User: What chemical problem does this site pose for a binder?

Reply: The target, a probable molybdenum cofactor guanylyltransferase from Nitrospirota, offers an exposed stretch of backbone flanked by hydrophobic and charged side chains. A binder must satisfy those backbone groups while fitting the uneven surface on either side. All structures and binding changes here are computed by a prediction model, not measured.

User: Here are the target and a 63-residue minibinder, our first template.

Target: MDALILAGGENTRFLFHKGLAEIHGKRIIEITLDMLRKYFNKVWISTNSPEKYFYLGLPMIGDIVNVRGPLTGIFSVLACTGVPEIFVTACDMPFISADVVQLIKKNYRGQDAVIPVFNGNPQPLLGIYSSTVRDVIEERILFKTRAMRDLLNDIDVYYLPEQEVLNVDPEGKSFININTREDLKQVTGG

Starting binder: MDYKEVLLKIVERFKKEARLIRIKVYGNRLYLYIEPKGGKEIVITFKFSEEELREVLKELEKL

In silico complex, binder last:
């Protein structure tokens, strides 16, 4: 199984790219990549700024349609590579647990997606998407709403129950997003 | 690990359906541009050593 890191465009609201922010001297995308390399044969980066991530030595796919958002990144990798499924991660989740990754993989049985639940909410940017969703995703990015929740309502999702997730990740560290300087301070101790 | 084979498979996948496939090399960076018959240009990039670039370019001549 291959993995995808969604390293989408710059966040102009903040003074840094999410994946390039550092925790204890290591970039978030590097932390994520180091974990993923242990469990996946190939890792792809979805980015329109390949010069920023080129040093990682991974293949990078730009958006193949003129629509921004995580759906476009997932569509682009499925369309270009022809992989039967892809494990998707956001680049702002540096603490993804190996046990959560393996739990998600264990529950993939050919559904359209396997998506964990945390704090009562599906986590669509940490999970598996089958190539069977490619045309559904394309239709949404071209003609419909682009919210990840709306995609999940249209496809066959196995929602990994929160209790099973918490059994392997009791603190929910896998689902910590680093979006602001305050978030970064909270995980670095200040 | 062997992204040369991945690049070659992508080129072969698109060879019949693309209007144009272009490859540009800048140092250790290879840019694959695919112009489909309809839609946006596809850009895929790879990092290769000098030896890997020579091998990839040699294999591409066979396609």
């Amino acid at each position: 199984m291959d993995a995808l890191i969604l390293a989408g465009g710059e966040n102009t609201r903040f003074l840094f790219h999410k994946g390039l922010a550092e925790i204890h001297g290591k970039r978030i995308i590097e932390i994520t990549l180091d974990m993923l390399r242990k469990y996946f044969n190939k890792v792809w980066i979805s980015t329109n700024s390949p010069e920023k991530y080129f040093y990682l030595g991974l293949p990078m796919i730009g958006d193949i349609v003129n629509v921004r958002g995580p759906l476009t990144g997932i569509f682009s990798v499925l369309a270009c590579t022809g992989v039967p499924e892809i494990f998707v991660t956001a680049c702002d989740m540096p603490f993804i647990s190996a046990d959560v990754v393996q739990l998600i993989k264990k529950n993939y049985r050919g559904q359209d997606a396997v998506i964990p639940v945390f704090n009562g909410n599906p986590q669509p940017l940490l999970g598996i998407y089958s190539s069977t969703v490619r045309d559904v995703i394309e239709e949404r990015i071209l003609f419909k709403t682009r919210a990840m929740r709306d995609l999940l309502n249209d496809i066959d999702v196995y929602y990994l129950p929160e209790q099973e997730v918490l059994n392997v990740d009791p603190e929910g560290k896998s689902f910590i997003n680093i979006n602001t300087r305050e978030d970064l301070k909270q995980v670095t101790g200040g | 690990m062997d992204y040369k084979e991945v690049l070659l498979k992508i080129v072969e996948r698109f060879k019949k359906e693309a209007r144009l496939i272009r490859i540009k090399v800048y140092g250790n960076r290879l840019y694959l541009y695919i112009e489909p018959k309809g839609g946006k240009e596809i850009v895929i990039t790879f990092k290769f050593s000098e030896e890997e670039l020579r091998e990839v370019l040699k294999e591409l001549e066979k396609l």

Binder Ile42, on the third strand, touches target Ile64 and Cys80. How does p.Ile42Phe affect the predicted favourability of binding?

Reply: It goes up, and this variant becomes the template. Phe42 keeps both partners, so its larger ring may simply cover that hydrophobic patch better.

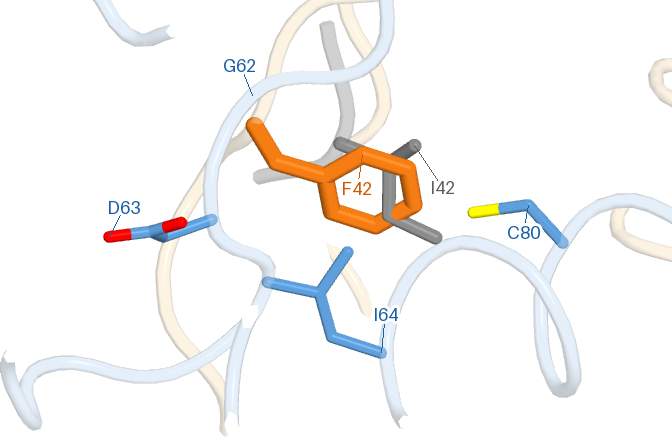
The p.Ile42Phe swap near target Ile64 and Cys80, with the old side chain gray, the new one orange and target residues blue. Dashes in these pictures mark polar contacts in a single prediction; the text counts only contacts that most of the models share.

User: Binder Val6, in the first helix, rests against target Lys42 and Trp44. Rate p.Val6Phe: helps, hurts, or neutral?

Reply: It hurts predicted binding badly, so the template stays. The model finds no reliable placement for the binder; perhaps the ring is too bulky here.

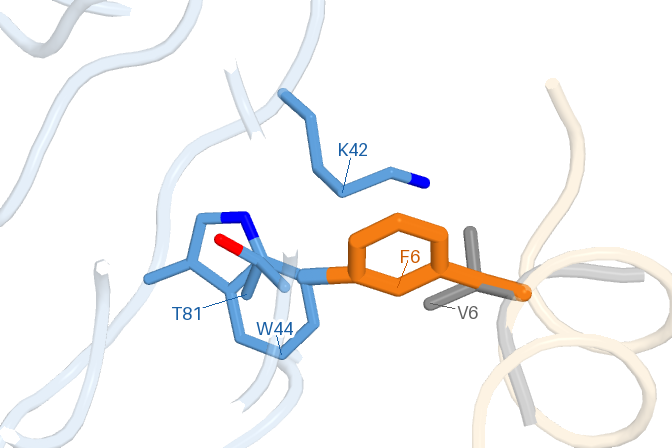
The p.Val6Phe swap near target Lys42, Trp44 and Thr81.

User: Binder Lys9 in the first helix and Pro36 on the second strand make no lasting target contact. Is p.Lys9Asn/p.Pro36Leu better, worse, or the same?

Reply: Better in the prediction, and both swaps carry forward. Asn9 stays clear of the target, while Leu36 grazes target Ile64. Binder Lys40 also reaches Ile64, and the backbone of binder Met1 hydrogen-bonds to target Lys42. The binder may settle differently, but neither swap can be credited alone.

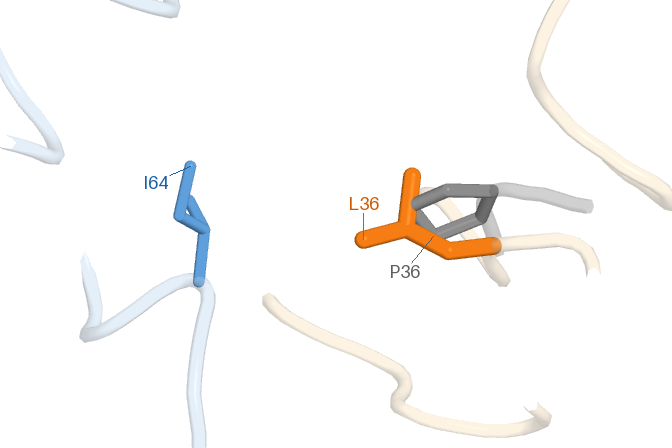
The p.Pro36Leu swap beside target Ile64.

User: Binder Tyr31 hydrogen-bonds to target Glu51 and touches Phe54. Binder Thr45 meets target Pro50 and Phe54 and pairs its backbone with Met60. Briefly, how does p.Tyr31Trp/p.Thr45Leu change binding?

Reply: It sharply erodes predicted binding and is discarded. No dependable complex emerges. Enlarging two neighbours on adjacent strands may crowd the surface around target Phe54.

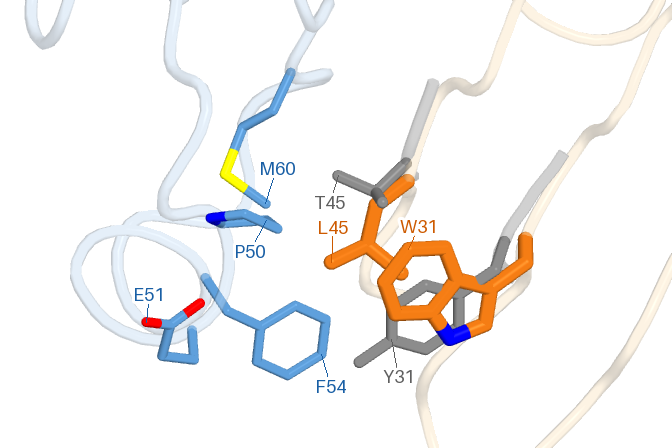
The p.Tyr31Trp/p.Thr45Leu swaps near target Pro50, Glu51, Phe54 and Met60.

User: Binder Arg13 touches target Cys80, and binder Arg29 forms a salt bridge with target Glu51 while contacting Phe54. Thr45 is as before. Does p.Arg13Met/p.Arg29Leu/p.Thr45Met make a weaker binder?

Reply: Yes, it is predicted weaker, and the template stays. Met13 only brushes target Ala79 and Cys80, Leu29 keeps Phe54 without the salt bridge, and Met45 trades Pro50 for side-chain contact with Met60. Binder Val6 and Phe14 lose their contacts, suggesting a shifted helix. No single swap can be blamed.

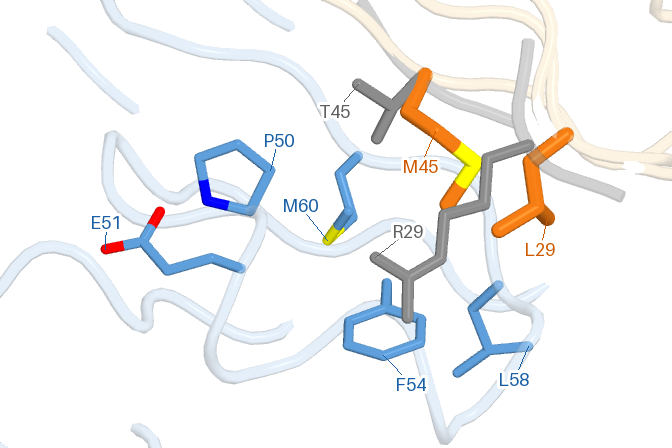
The p.Arg29Leu/p.Thr45Met swaps near target Glu51, Phe54 and Met60.

User: Binder Phe14, in the first helix, lies against target Cys80. What does p.Phe14Glu do to the favourability of binding?

Reply: It falls steeply in the prediction, leaving no trustworthy pose, so Phe14 stays. A carboxylate probably costs too much to desolvate against this nonpolar patch.

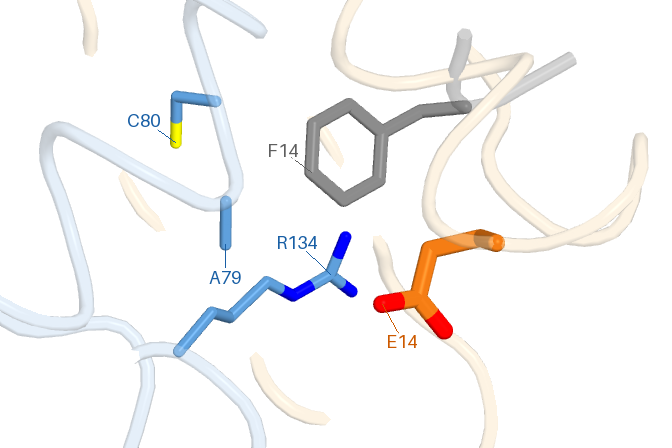
The p.Phe14Glu swap, overlaid on the earlier design's pose, near target Ala79, Cys80 and Arg134.

User: In the current template, binder Val6 still touches target Lys42 and Trp44. Does p.Val6Phe help or hurt in this background?

Reply: It again hurts predicted binding badly and is dropped. This time Phe6 is seen against target Trp44, Thr81 and Val83, but binder Arg29 and Tyr31 both lose target Glu51. Accommodating the ring may displace the binder.

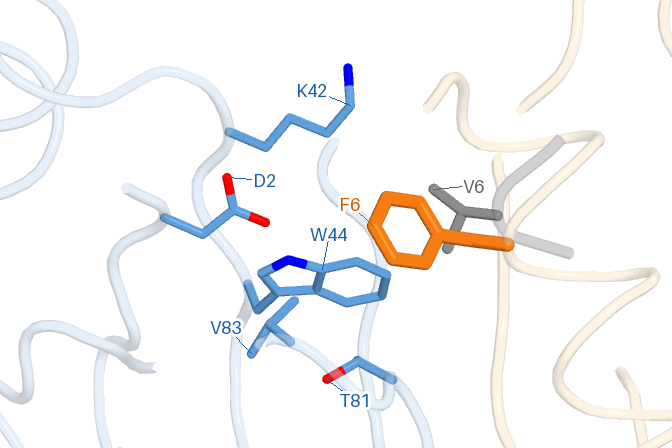
The p.Val6Phe swap near target Lys42, Trp44, Thr81 and Val83.

User: Binder Arg13, in the first helix, contacts target Cys80. Is p.Arg13Lys better, worse, or the same?

Reply: Worse, by prediction, so Arg13 stays. Lys13 leaves Cys80 and sits near the like charge of target Arg134, and both links to target Glu51 vanish. Keeping a positive charge seems insufficient.

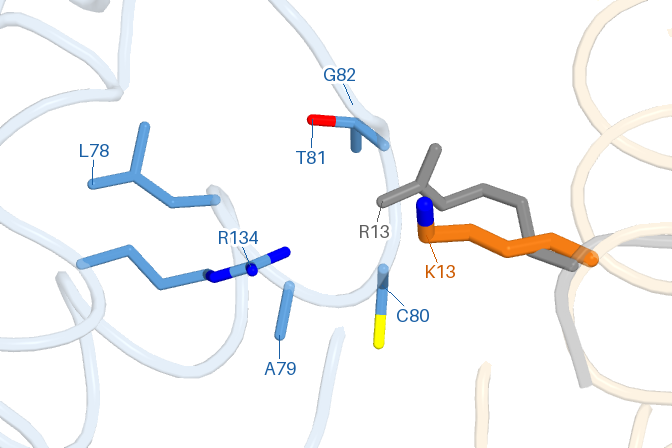
The p.Arg13Lys swap near target Cys80 and Arg134.

User: At that same contact with target Cys80, how does p.Arg13Gln change binding?

Reply: It greatly erodes predicted binding and is not kept. Gln13 hydrogen-bonds to the backbone of target Ala79, and binder Lys40 to that of target Asp63, yet the Cys80 contact and Glu51 links go. Arginine's long, flat-ended side chain may seat the helix better.

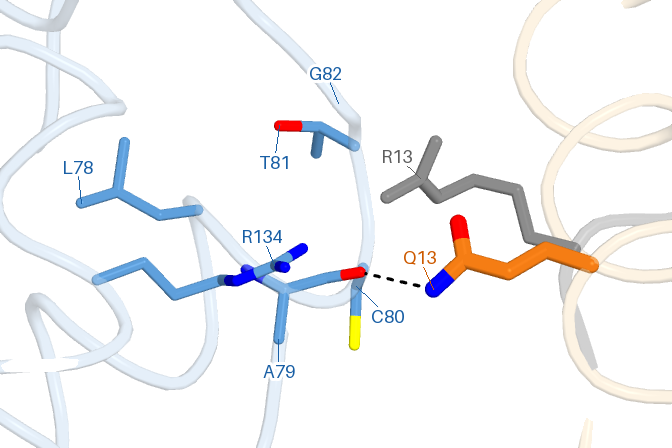
The p.Arg13Gln swap near target Ala79, Cys80 and Arg134.

User: Binder Asp2, in the opening loop, skims target Lys42, while binder Arg29 engages target Glu51 and Phe54. Does p.Asp2Ser/p.Arg29Tyr weaken binding?

Reply: Yes, the predicted loss is large, and the template stands. Ser2 still skims Lys42. Tyr29 touches Phe54 and hydrogen-bonds to its backbone, but binder positions 29 and 31 both release Glu51. Losing favourable charges could contribute, though the swaps cannot be separated.

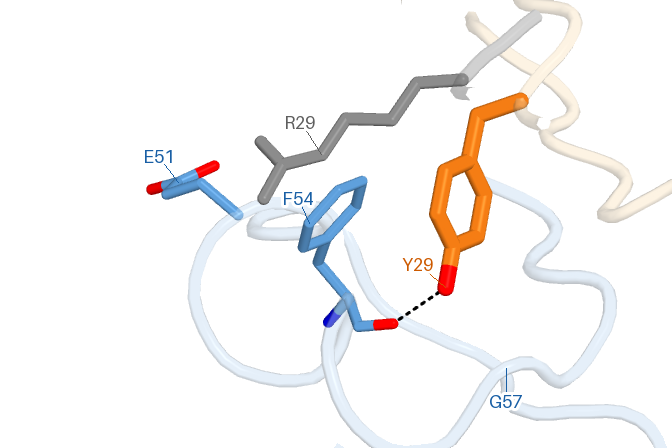
The p.Arg29Tyr swap near target Glu51, Phe54 and Gly57.

User: Binder Ile10, in the first helix, leans on target Trp44. How does p.Ile10Tyr affect the favourability of binding?

Reply: It drops sharply in the prediction, so Ile10 remains. The binder has no convincing placement, possibly because this spot suits a compact hydrophobe more than a long, polar-tipped ring.

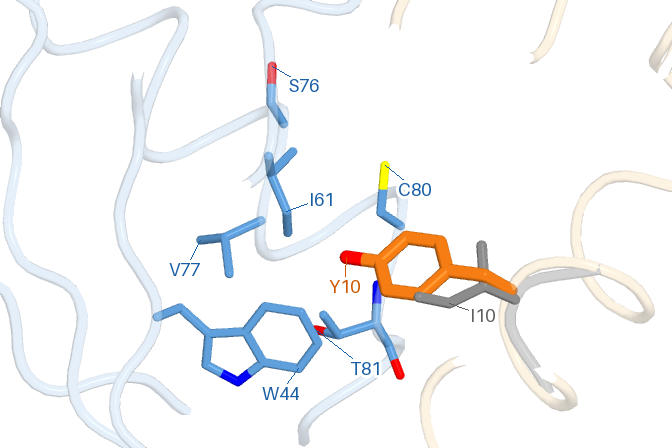
The p.Ile10Tyr swap, overlaid on the earlier design's pose, near target Trp44, Ile61 and Cys80.

User: Binder Met1 hydrogen-bonds through its backbone to target Lys42, and binder Arg13 touches target Cys80. Rate p.Met1Tyr/p.Arg13Ser.

Reply: It hurts predicted binding severely and is set aside. Tyr1 contacts target Asn41 instead, and Ser13 hardly reaches Cys80. That fits the other replacements of Arg13, although Tyr1 may share responsibility.

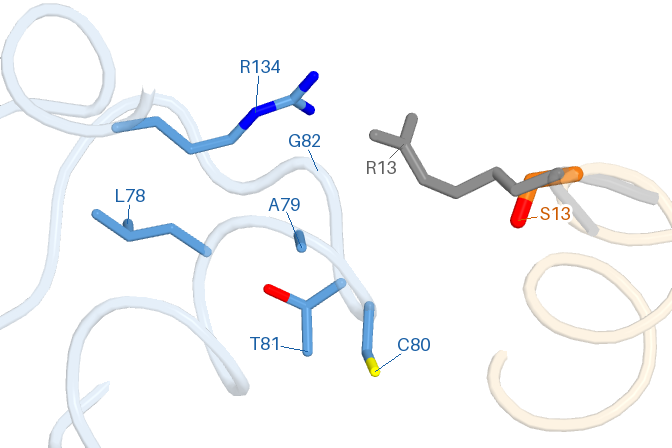
The p.Arg13Ser swap near target Ala79, Cys80 and Arg134.

User: Binder Lys47, on the third strand, touches target Gly57. Is p.Lys47Leu better, worse, or the same?

Reply: About the same in the prediction, so the template is unchanged. Leu47 also touches Gly57, suggesting that this contact needs no charge.

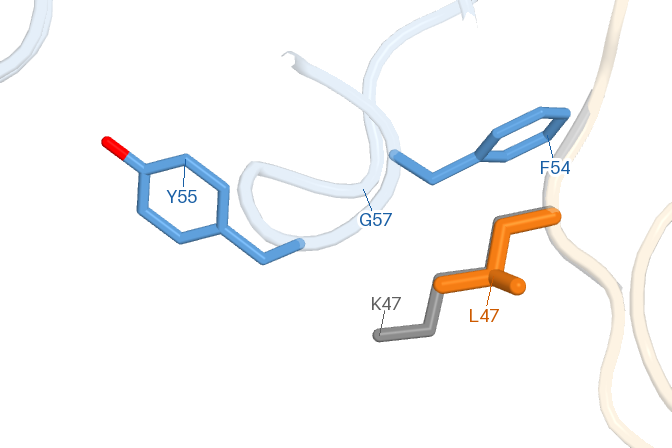
The p.Lys47Leu swap near target Phe54, Tyr55 and Gly57.

User: Binder Arg29 engages target Glu51 and Phe54, binder Ile44 touches target Ile61 and Cys80, and binder Glu61, in the second helix, has no persistent contact. How does p.Arg29Trp/p.Ile44Val/p.Glu61Lys change binding?

Reply: It boosts predicted binding, and all three swaps enter the template. Trp29 spreads over target Phe54, Gly57 and Met60, Val44 keeps only Ile61, and Lys61 stays away from the target. Binder Ile10 now reaches target Cys80, and Tyr31 moves to target Pro50. Both Glu51 links go, so they appear dispensable. Broader hydrophobic coverage may compensate, but no swap is isolated.

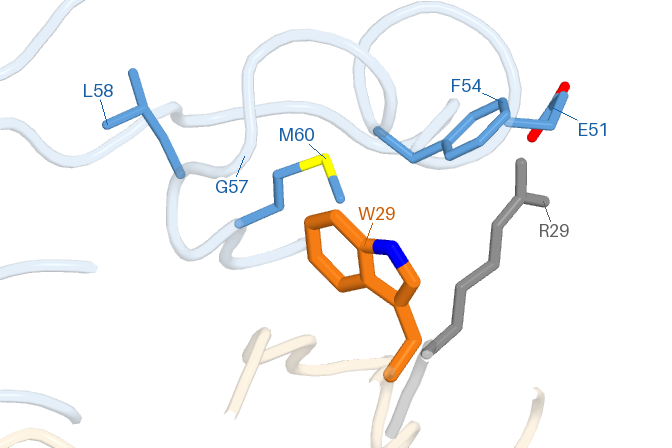
The p.Arg29Trp swap near target Glu51, Phe54, Gly57 and Met60.

User: Binder Ile10, Phe42 and Val44 now touch target Cys80, Ile64 and Ile61, respectively. Does p.Ile10Thr/p.Phe42Tyr/p.Val44Ala weaken binding?

Reply: Yes, drastically in the prediction, and the template stays. No credible pose results. Adding two hydroxyls and trimming a side chain probably undermines the hydrophobic centre of the interface.

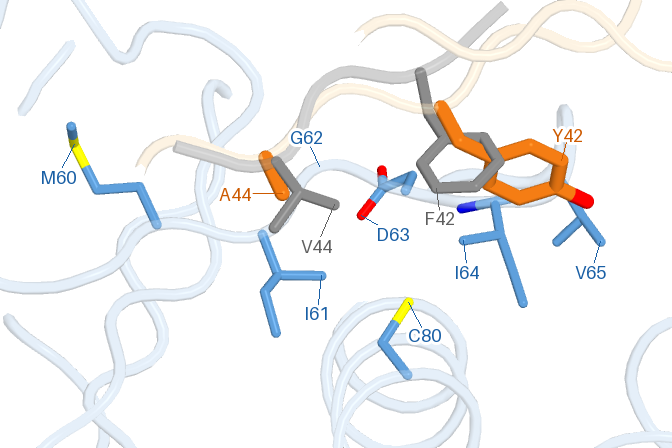
The p.Phe42Tyr/p.Val44Ala swaps, overlaid on the earlier design's pose, near target Ile61, Ile64 and Cys80.

User: Binder Asp2 now has no stable contact, while binder Phe14 meets target Cys80 and binder Val44 meets target Ile61. How does p.Asp2Pro/p.Phe14Leu/p.Val44Tyr affect the favourability of binding?

Reply: It goes far down in the prediction, and none of the swaps is kept. The binder's position is uncertain. Tyr44 might crowd the strand pairing, but either other swap could matter too.

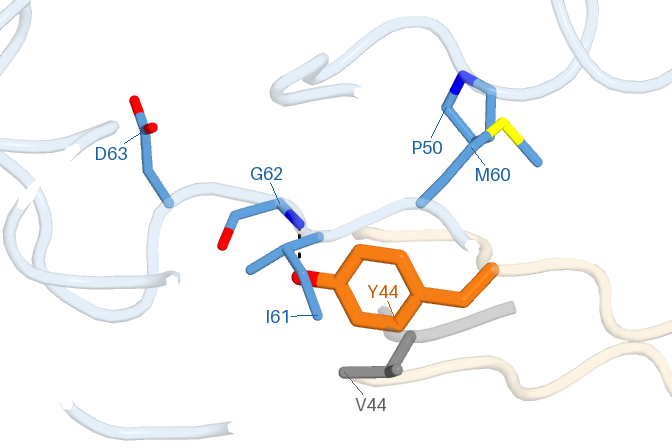
The p.Val44Tyr swap near target Met60, Ile61 and Gly62.

User: Binder Thr45 touches target Met60 and pairs with its backbone. Rate p.Thr45Ala.

Reply: It helps predicted binding and joins the template. Ala45 keeps the backbone hydrogen bond but sheds the side-chain contact, and binder Arg13 loses a hydrogen bond to target Ala79. The contacts do not explain the gain. A small residue may ease crowding beside binder Trp29, consistent with leucine and methionine appearing here only in poorer variants.

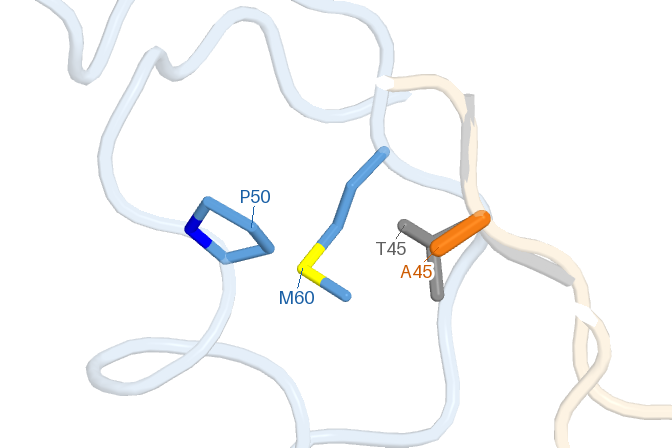
The p.Thr45Ala swap near target Pro50 and Met60.

User: Which design is best overall?

Reply: That last variant, p.Lys9Asn/p.Arg29Trp/p.Pro36Leu/p.Ile42Phe/p.Ile44Val/p.Thr45Ala/p.Glu61Lys. It is predicted to bind far better than the starting design, with a confidently modelled interface.

Final binder: MDYKEVLLNIVERFKKEARLIRIKVYGNWLYLYIELKGGKEFVVAFKFSEEELREVLKELKKL

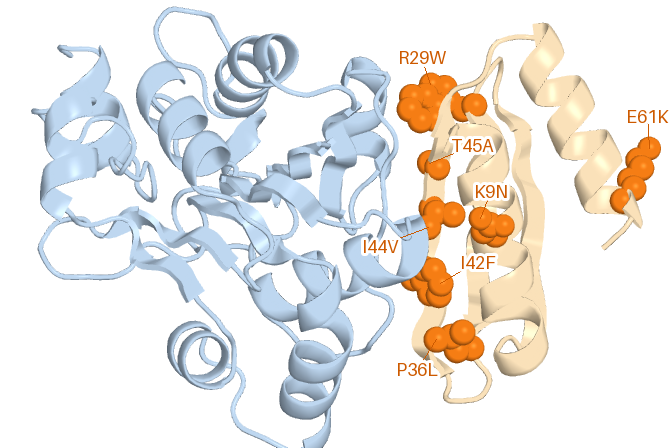
The whole final complex, with the target pale blue, the binder pale orange and side chains that differ from the start as orange spheres.

User: So what does this target want from a binder?

Reply: The predictions favor a strand that pairs binder positions 43 and 45 with the backbone of target Gly62 and Met60, surrounded by well-fitted hydrophobes. On the binder, that means Phe42 against target Ile64, a compact Val44 against Ile61, and a small Ala45. Binder Trp29 covers target Phe54, Gly57 and Met60, though its support comes from a combined variant. Binder Tyr3 and Phe46 contact target Trp44 and Pro59, and binder Lys40 lies along the target's Ile64 to Asn66 loop, but these three were not varied.

In the binder's helix, the predictions favor Val6 by target Trp44, with Ile10 and Phe14 by target Cys80. They also favor keeping Arg13, despite its lack of a steady final contact. Binder position 47 tolerates leucine. They disfavor aromatic rings at binder positions 6 and 10, negative charge at 14 and, less certainly, bulk at 45 or large size changes at 44.